Mutating a nanobody against a DUF4124 domain-containing protein

The surface covered by this nanobody was mostly helical, with a short strand and a loop alongside, and it mixed charged and polar side chains with exposed hydrophobic ones. It belonged to a DUF4124 domain-containing protein from Gammaproteobacteria. Every verdict on binding came from computed assessments of predicted structures, and nothing was measured.

Target sequence: MRSATTACLLLATLIGAGAVASETTVYMWVDENGVPQYTDRPPDDADVHPTRIQSRRTDPEAVQARVQQDRDLRQARAERRQQDEEAAAEEAARRNETLQQRQVNCEQARKKLETYENSRRLYRPLPNGEREYLTDEELDQARAQARAQVREWCD

Starting nanobody: QVQLVQSGGGLVQAGGSLRLSCAASVRTFSSYDVGWYRQAPGKQRELVADIDNFGLTRYADSGKGRFTISRDNAKNTVYLQMNRLKPEDTAVYYCHAINALNPSPGAWGQGTQVTVSS

Predicted structure:
């Protein structure tokens, strides 16, 4: 049994076609709160009273509101999808930049290690055009540092 | 987080010279390995020269003998002197710095355009 709840007032304005009105059986019942209910679908055997009222007419304002709601929803979904695509593209770009940075660091570290491992004496140029040779301690530190950098950046 | 500010680029005729500068925002720039890279349109970014925290310099073949990298640790600045410029040297030049003592992702300068006209 269905509770009947309906407050449906149909004010039909028949424009030129006032002689053509559709009739649809509307079923009425009273719900547990005492409020009349109406439906255009026959209920499964229940204590309902068929009430003869005019069929539910298309309300132009209700249709327009629904069309606008559907457009707004589609637009909101499209905007969400575009935002998600932009966020994914930004994340991919950041990941690619990180990978490129590690590759640069690795290449630099490997070349640095090759230089310090394969050279017996190294120097740094001074502003006056002369050379300042690395001490044995500096060379040992440079080699250890270069190995650590290779381990860090080159996996 | 180090920030690098570049200057010194521009338009020059072939055979001319430019000096690029890369200034850092940190007092410990002397512990950084610094390199100059360049990228021409449609090409991969390539190393031009670098100088490490011990002062060792290295040069790519494309600029060897024409380019000189140097550093002034008191000014937290690294320079690239480019002489006898060729149209093939036209590119955006970037400095790159990584802390050699406390490794972290490196930092890039904003880039400076170098254009060498025939």
């Amino acid at each position: 049994m269905r509770s009947a709840t309906t407050a449906c007032l149909l004010l039909a304005t028949l424009i030129g076609a006032g002689a053509v009105a559709s009739e649809t059986t509307v079923y009425m019942w009273v719900d547990e709160n005492g409020v009349p209910q109406y439906t255009d679908r026959p209920p499964d055997d229940a204590d309902v009273h068929p009430t003869r009222i005019q069929s539910r007419r298309t309300d132009p304002e209700a249709v327009q509101a629904r069309v606008q709601q559907d457009r707004d929803l589609r637009q909101a979904r499209a905007e969400r999808r575009q935002q998600d695509e932009e966020a994914a593209a930004e994340e991919a770009a950041r990941r690619n930049e990180t990978l490129q940075q590690r590759q640069v660091n690795c290449e630099q570290a490997r070349k640095k290690l090759e230089t310090y491992e394969n050279s017996r004496r190294l120097y740094r140029p001074l502003p006056n055009g002369e050379r300042e040779y690395l001490t044995d301690e500096e060379l040992d530190q440079a080699r250890a540092q270069a190995r650590a950098q290779v381990r860090e950046w080159c996996d | 987080q180090v920030q690098l500010v570049q200057s010194g680029g521009g338009l020059v005729q072939a055979g001319g010279s430019l000096r690029l500068s890369c200034a850092a925002s940190v007092r410990t720039f002397s512990s950084y390995d610094v390199g100059w890279y360049r990228q021409a349109p449609g090409k991969q970014r390539e190393l031009v020269a670098d100088i490490d925290n011990f002062g060792l310099t290295r040069y790519a073949d494309s600029g060897k003998g024409r380019f000189t990298i140097s550093r002034d640790n008191a000014k937290n600045t690294v320079y690239l002197q480019m002489n006898r410029l060729k149209p093939e040297d036209t590119a955006v030049y970037y400095c790159h710095a990584i802390n050699a003592l406390n490794p972290s992702p490196g930092a890039w300068g904003q880039g400076t355009q170098v254009t060498v006209s025939s």

Residues are numbered sequentially along each chain, without an antibody numbering scheme. At the start, binder D33, D52 and N53 surrounded target K112, while binder F54 and L56 reached the target's strand region. Binder CDR3 and framework residues met target Q101, V104, N105, E152 and W153. Each round was compared with the best design so far, called the baseline.

1. On this prediction, D33->A + G55->Q left binding about the same. In CDR1, position 33 lost its salt bridge to target K112 and lay against target P125, while CDR2 position 55 went from grazing target R124 and P125 to grazing K112 and Q145. The nanobody had adopted a different pose, so the tie did not show that the salt bridge was dispensable in the original one. The baseline stayed.

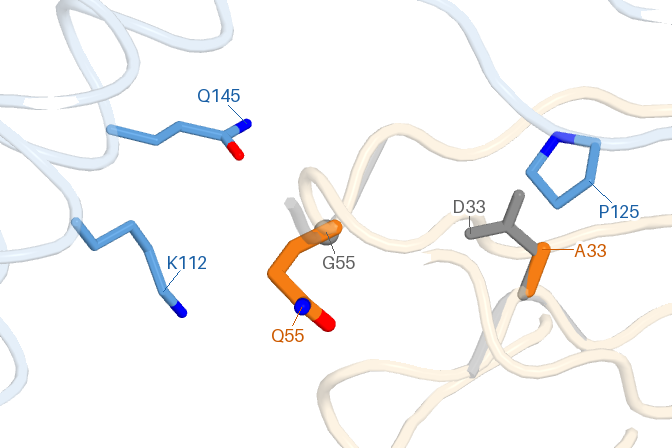
D33->A + G55->Q near target K112, P125 and Q145, with the old binder laid onto the new pose, old side chains gray, new ones orange and target residues blue. Throughout, dashed lines are the polar contacts of just the one model drawn; only those that persist from model to model count as bonds in the text.

2. With F54->S installed, the nanobody was predicted to be an inferior binder. This CDR2 phenylalanine had rested on target Q141 and A142 and made a backbone hydrogen bond to target R124. The variant could not be placed reliably. Serine retains the backbone groups, so loss of the ring's packing was the likelier cause.

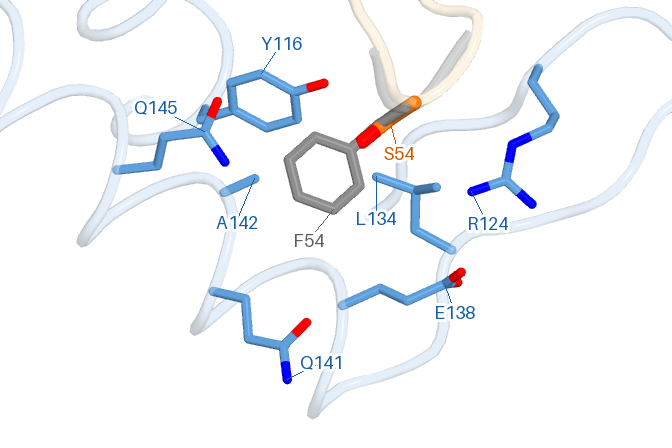
F54->S, laid onto the earlier pose, with target Y116, R124, L134, E138, Q141, A142 and Q145.

3. From what the model said, P103->N + S104->I likely had little effect on binding. In CDR3, asparagine lay against target E152 as proline had, and isoleucine only brushed target W153, much like serine. The similar contacts fitted the tie, and neither mutation was kept.

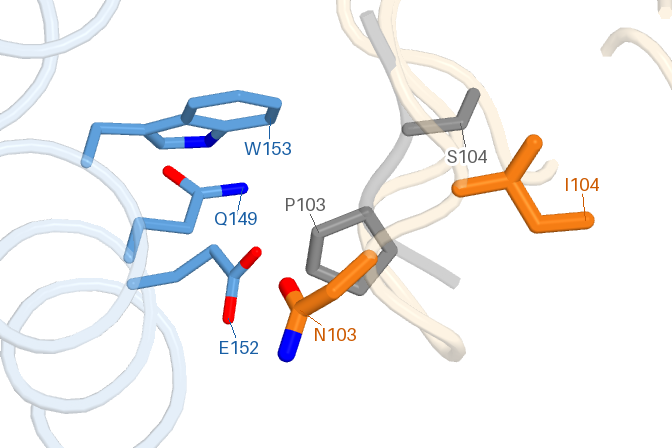
P103->N + S104->I with target Q149, E152 and W153.

4. When P103->I went ahead, the baseline remained the better predicted binder. Proline had contacted target E152, but the variant had no dependable pose. Since asparagine had been tolerated alongside S104->I, proline itself seemed unnecessary. A branched hydrophobic residue may have suited this loop or the neighboring charge less well.

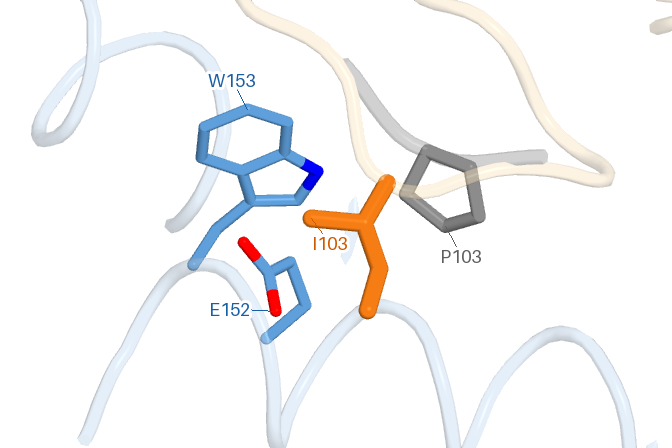
P103->I with target E152 and W153.

5. Against the baseline, D33->G + G106->P lowered predicted affinity. The pair removed the carboxylate that bridged to target K112 and stiffened a CDR3 position that had only skimmed target Q101 and N105. No convincing pose emerged, and either mutation could have been responsible.

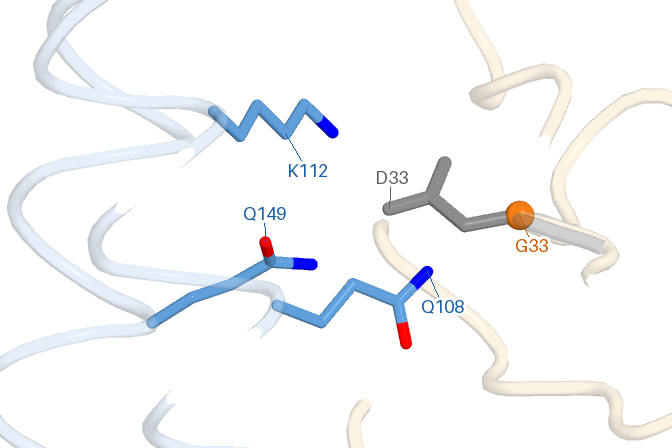
D33->G, laid onto the earlier pose, with target Q108, K112 and Q149.

6. On this prediction, D52->Q made binding weaker. The CDR2 aspartate had sat against target K112 and hydrogen-bonded to target Y116. Glutamine is longer and neutral, so it plausibly spoiled the hydrogen-bond geometry or the attraction to lysine, although its own contacts were too uncertain to read.

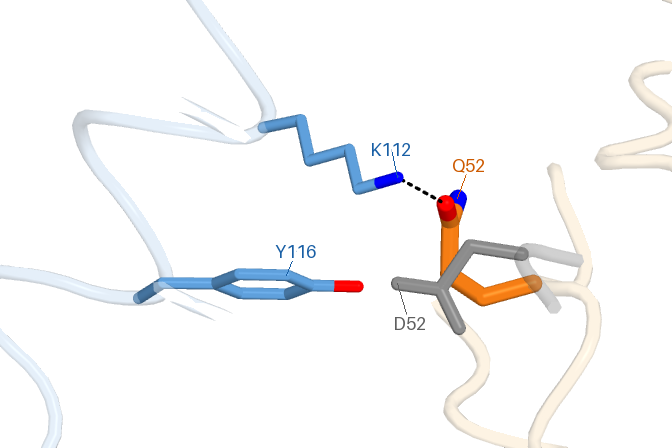
D52->Q with target K112 and Y116.

7. With F54->S + G55->D installed, the nanobody was modelled as an inferior binder. The ring that had covered target Q141 and A142 was gone again, and a charge replaced the glycine near target R124 and P125. No reliable pose was found. F54->S had already done harm alone, so little could be learned about the aspartate except that it brought no rescue.

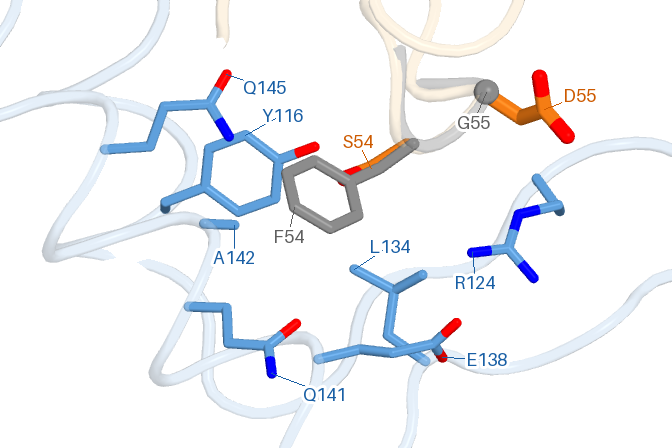
F54->S + G55->D, laid onto the earlier pose, with target residues including R124, L134, Q141 and A142.

8. According to the model, N53->D + F54->M likely diminished binding. In CDR2, N53 had hydrogen-bonded to target K112, next to the ring lying on target Q141 and A142. Aspartate can pair with lysine and methionine is hydrophobic, yet these conservative choices gave no trustworthy pose, and their effects could not be separated.

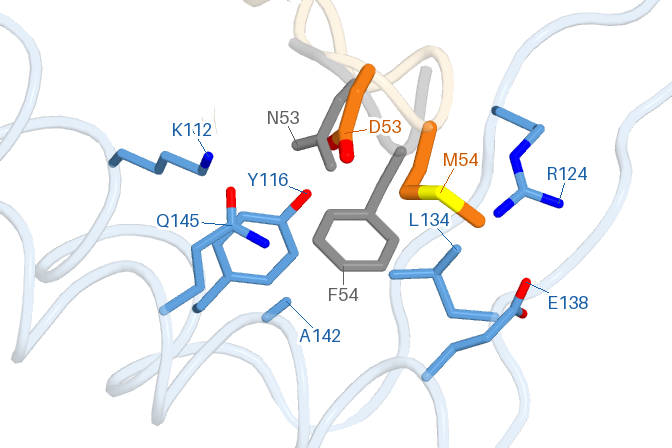
N53->D + F54->M, laid onto the earlier pose, with target residues including K112, R124, A142 and Q145.

9. When F54->V + L56->Y went ahead, the baseline was still expected to bind better. The pair shrank the side chain facing target Q141 and A142 and enlarged the CDR2 residue resting on target Y116 and L122. Lost packing or crowding could have explained the result, but the variant's placement was too doubtful to tell.

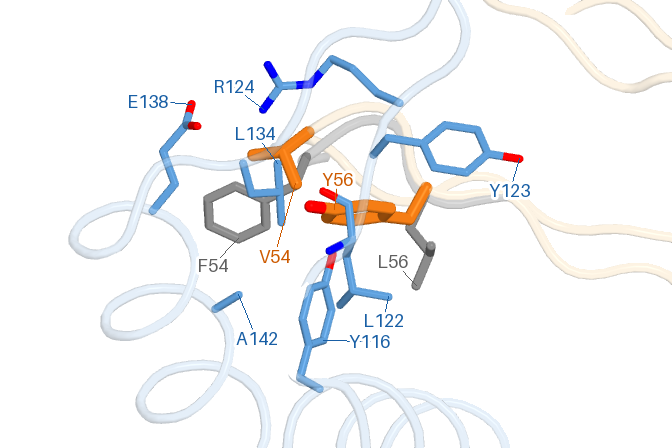
F54->V + L56->Y, laid onto the earlier pose, with target residues including Y116, L122, L134 and A142.

10. Relative to the baseline, G55->I + G106->Y greatly raised predicted affinity. Two glycines that had hardly reached the target gave way to substantial side chains. In CDR2, I55 settled against target L122, R124 and L134, and in CDR3, Y106 lay on target Q101 and W153. Binder F54 gained contact with target Y116 and L134 while losing Q141 and its backbone bond to R124, and binder H96 moved its hydrogen bond from target Q101 to N105. Burying more nonpolar surface probably drove the gain, though neither mutation could be credited alone. Both entered the new baseline.

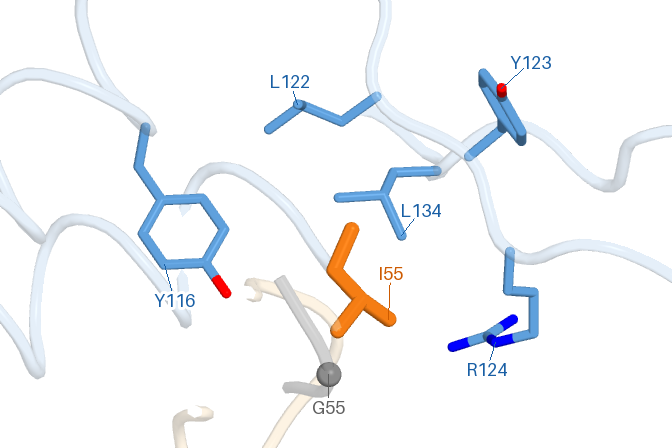
G55->I with target Y116, L122, Y123, R124 and L134.

11. On this prediction, D33->L + L101->I made binding far weaker. Binder D33 had by now added hydrogen bonds with target Q108 and Q149 to its K112 salt bridge, whereas CDR3 residue L101 only grazed target Q145. The variant had no credible pose. A leucine side chain can make none of those polar bonds, which made position 33 the likelier cause without isolating it.

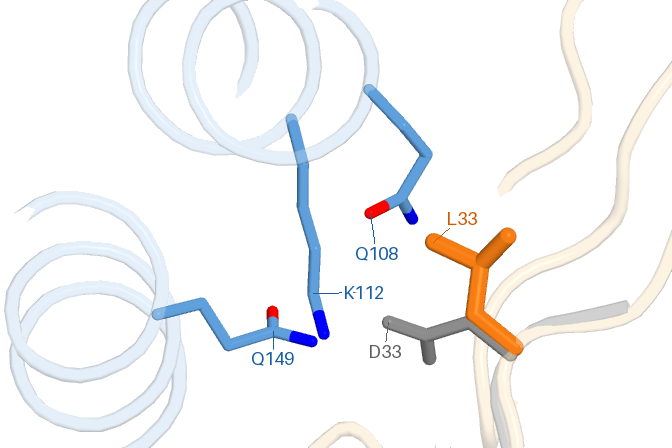
D33->L, laid onto the earlier pose, with target Q108, K112 and Q149.

12. With A100->F installed, the nanobody was predicted to be a far inferior binder. The CDR3 alanine had scarcely met target K112 and Q149, while phenylalanine pressed against target Q149 and W153. Binder I55 gained contact with target Y123, and binder D33 lost its hydrogen bond to target Q149. The ring may have disturbed this polar area, but the contacts did not explain so large a drop.

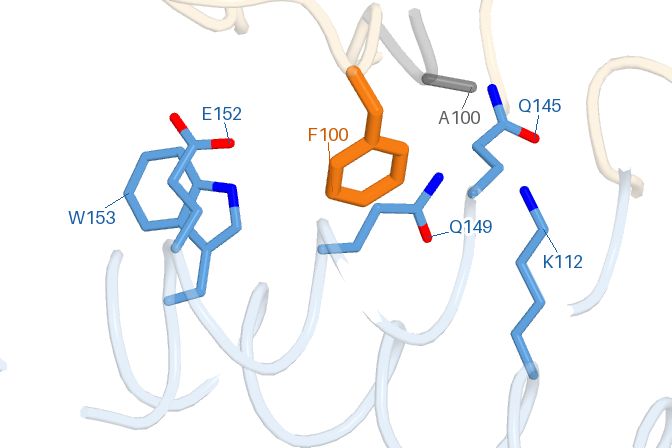
A100->F with target K112, Q145, Q149, E152 and W153.

13. From what the model said, L56->V likely enhanced binding. Leucine had lain against target K112, T115 and Y116, whereas valine touched Y116 and L134. Binder F54 recovered its backbone bond to target R124, and binder D33 and D52 gained packing against target K112 and Y116, respectively. In exchange, binder F54 left target Y116, I55 left target L122, and D33 lost its bond to target Q149. The shorter side chain perhaps let CDR2 seat more comfortably, and it was carried into the baseline.

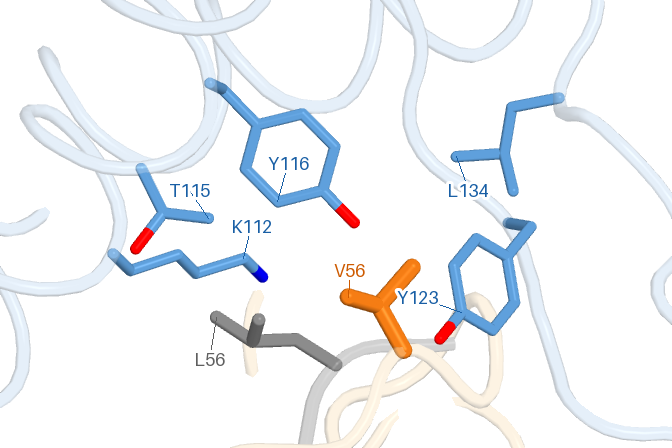
L56->V with target K112, T115, Y116, Y123 and L134.

14. When D33->Y went ahead, the baseline remained by far the better predicted binder. Aspartate had leaned on target K112, formed a salt bridge with it and hydrogen-bonded to target Q108. With tyrosine, no pose could be trusted. Lost charge, added bulk or both probably made it a poor fit for this binding arrangement.

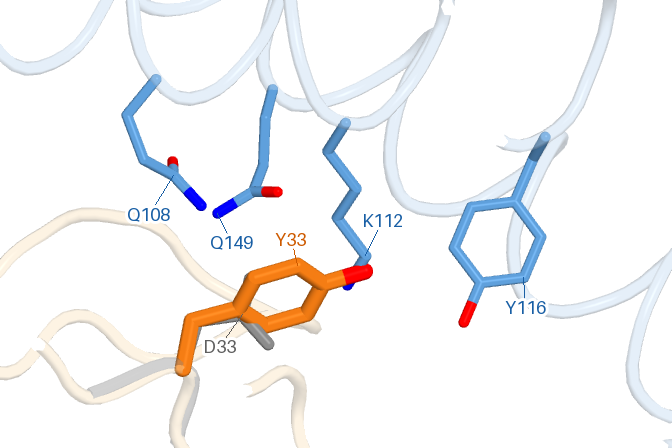
D33->Y, laid onto the earlier pose, with target Q108, K112, Y116 and Q149.

15. Against the baseline, F54->Y + Y106->R sharply lowered predicted affinity. Binder F54 had nestled among target L134, E138 and A142, where an extra hydroxyl might not have fitted. Binder Y106 had covered target Q101 and W153, which a flexible, charged arginine might have done less well. The variant's pose was unresolved, and the loss could not be assigned to either mutation.

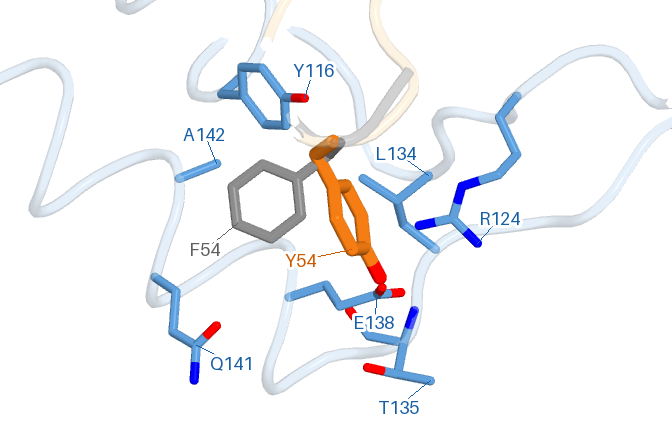
F54->Y, laid onto the earlier pose, with target residues including R124, L134, E138 and A142.

16. On this prediction, I98->L made binding little different. The CDR3 leucine kept isoleucine's contacts with target N105 and W153 and added Q108. Target Q108 also exchanged a hydrogen bond with binder D33 for one with binder H96. These changes appeared to balance, and the baseline kept isoleucine.

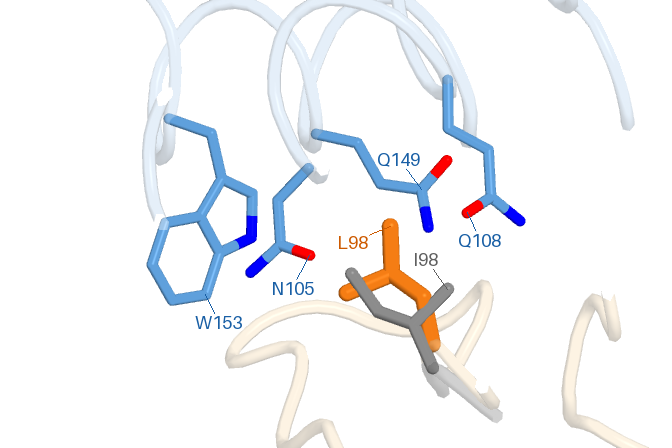
I98->L with target N105, Q108, Q149 and W153.

The best design overall came from round 13 and carried G55->I + L56->V + G106->Y. Its interface was modelled with confidence, and it was predicted to bind far better than the starting nanobody.

Final sequence: QVQLVQSGGGLVQAGGSLRLSCAASVRTFSSYDVGWYRQAPGKQRELVADIDNFIVTRYADSGKGRFTISRDNAKNTVYLQMNRLKPEDTAVYYCHAINALNPSPYAWGQGTQVTVSS

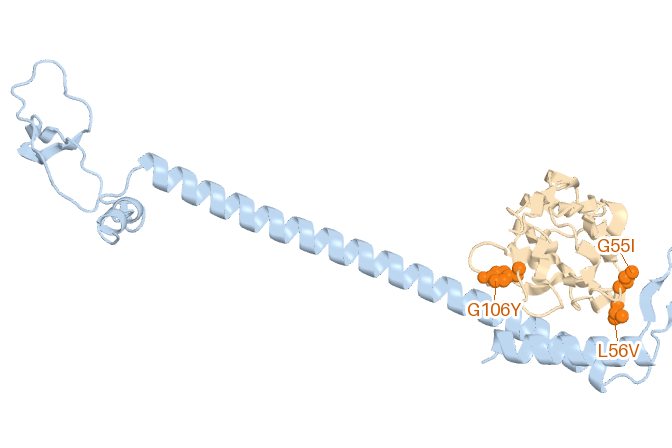
The whole final complex, with the target pale blue, the binder pale orange and the side chains that differ from the start as orange spheres.

The predictions favored a binder that surrounded target K112 with short polar side chains: D33 for the salt bridge, N53 for a hydrogen bond, and D52, which also bonded to target Y116. Beside this cluster they favored hydrophobic CDR2 residues of the appropriate size, with F54 on target L134, E138 and A142, I55 on target R124, and a compact V56 on target Y116 and L134. Aromatic Y106, favored jointly with I55, covered target Q101 and W153, while either isoleucine or leucine at binder position 98 served against target N105 and W153. Framework Y37 and W108 covered target V104 but were never varied.

The predictions argued against phenylalanine at binder position 100, glutamine at 52 and isoleucine at 103. They also argued against replacing F54, since every variant lacking it fared worse, and against giving up D33, whose removal was tolerated only in a double mutant that took a different pose.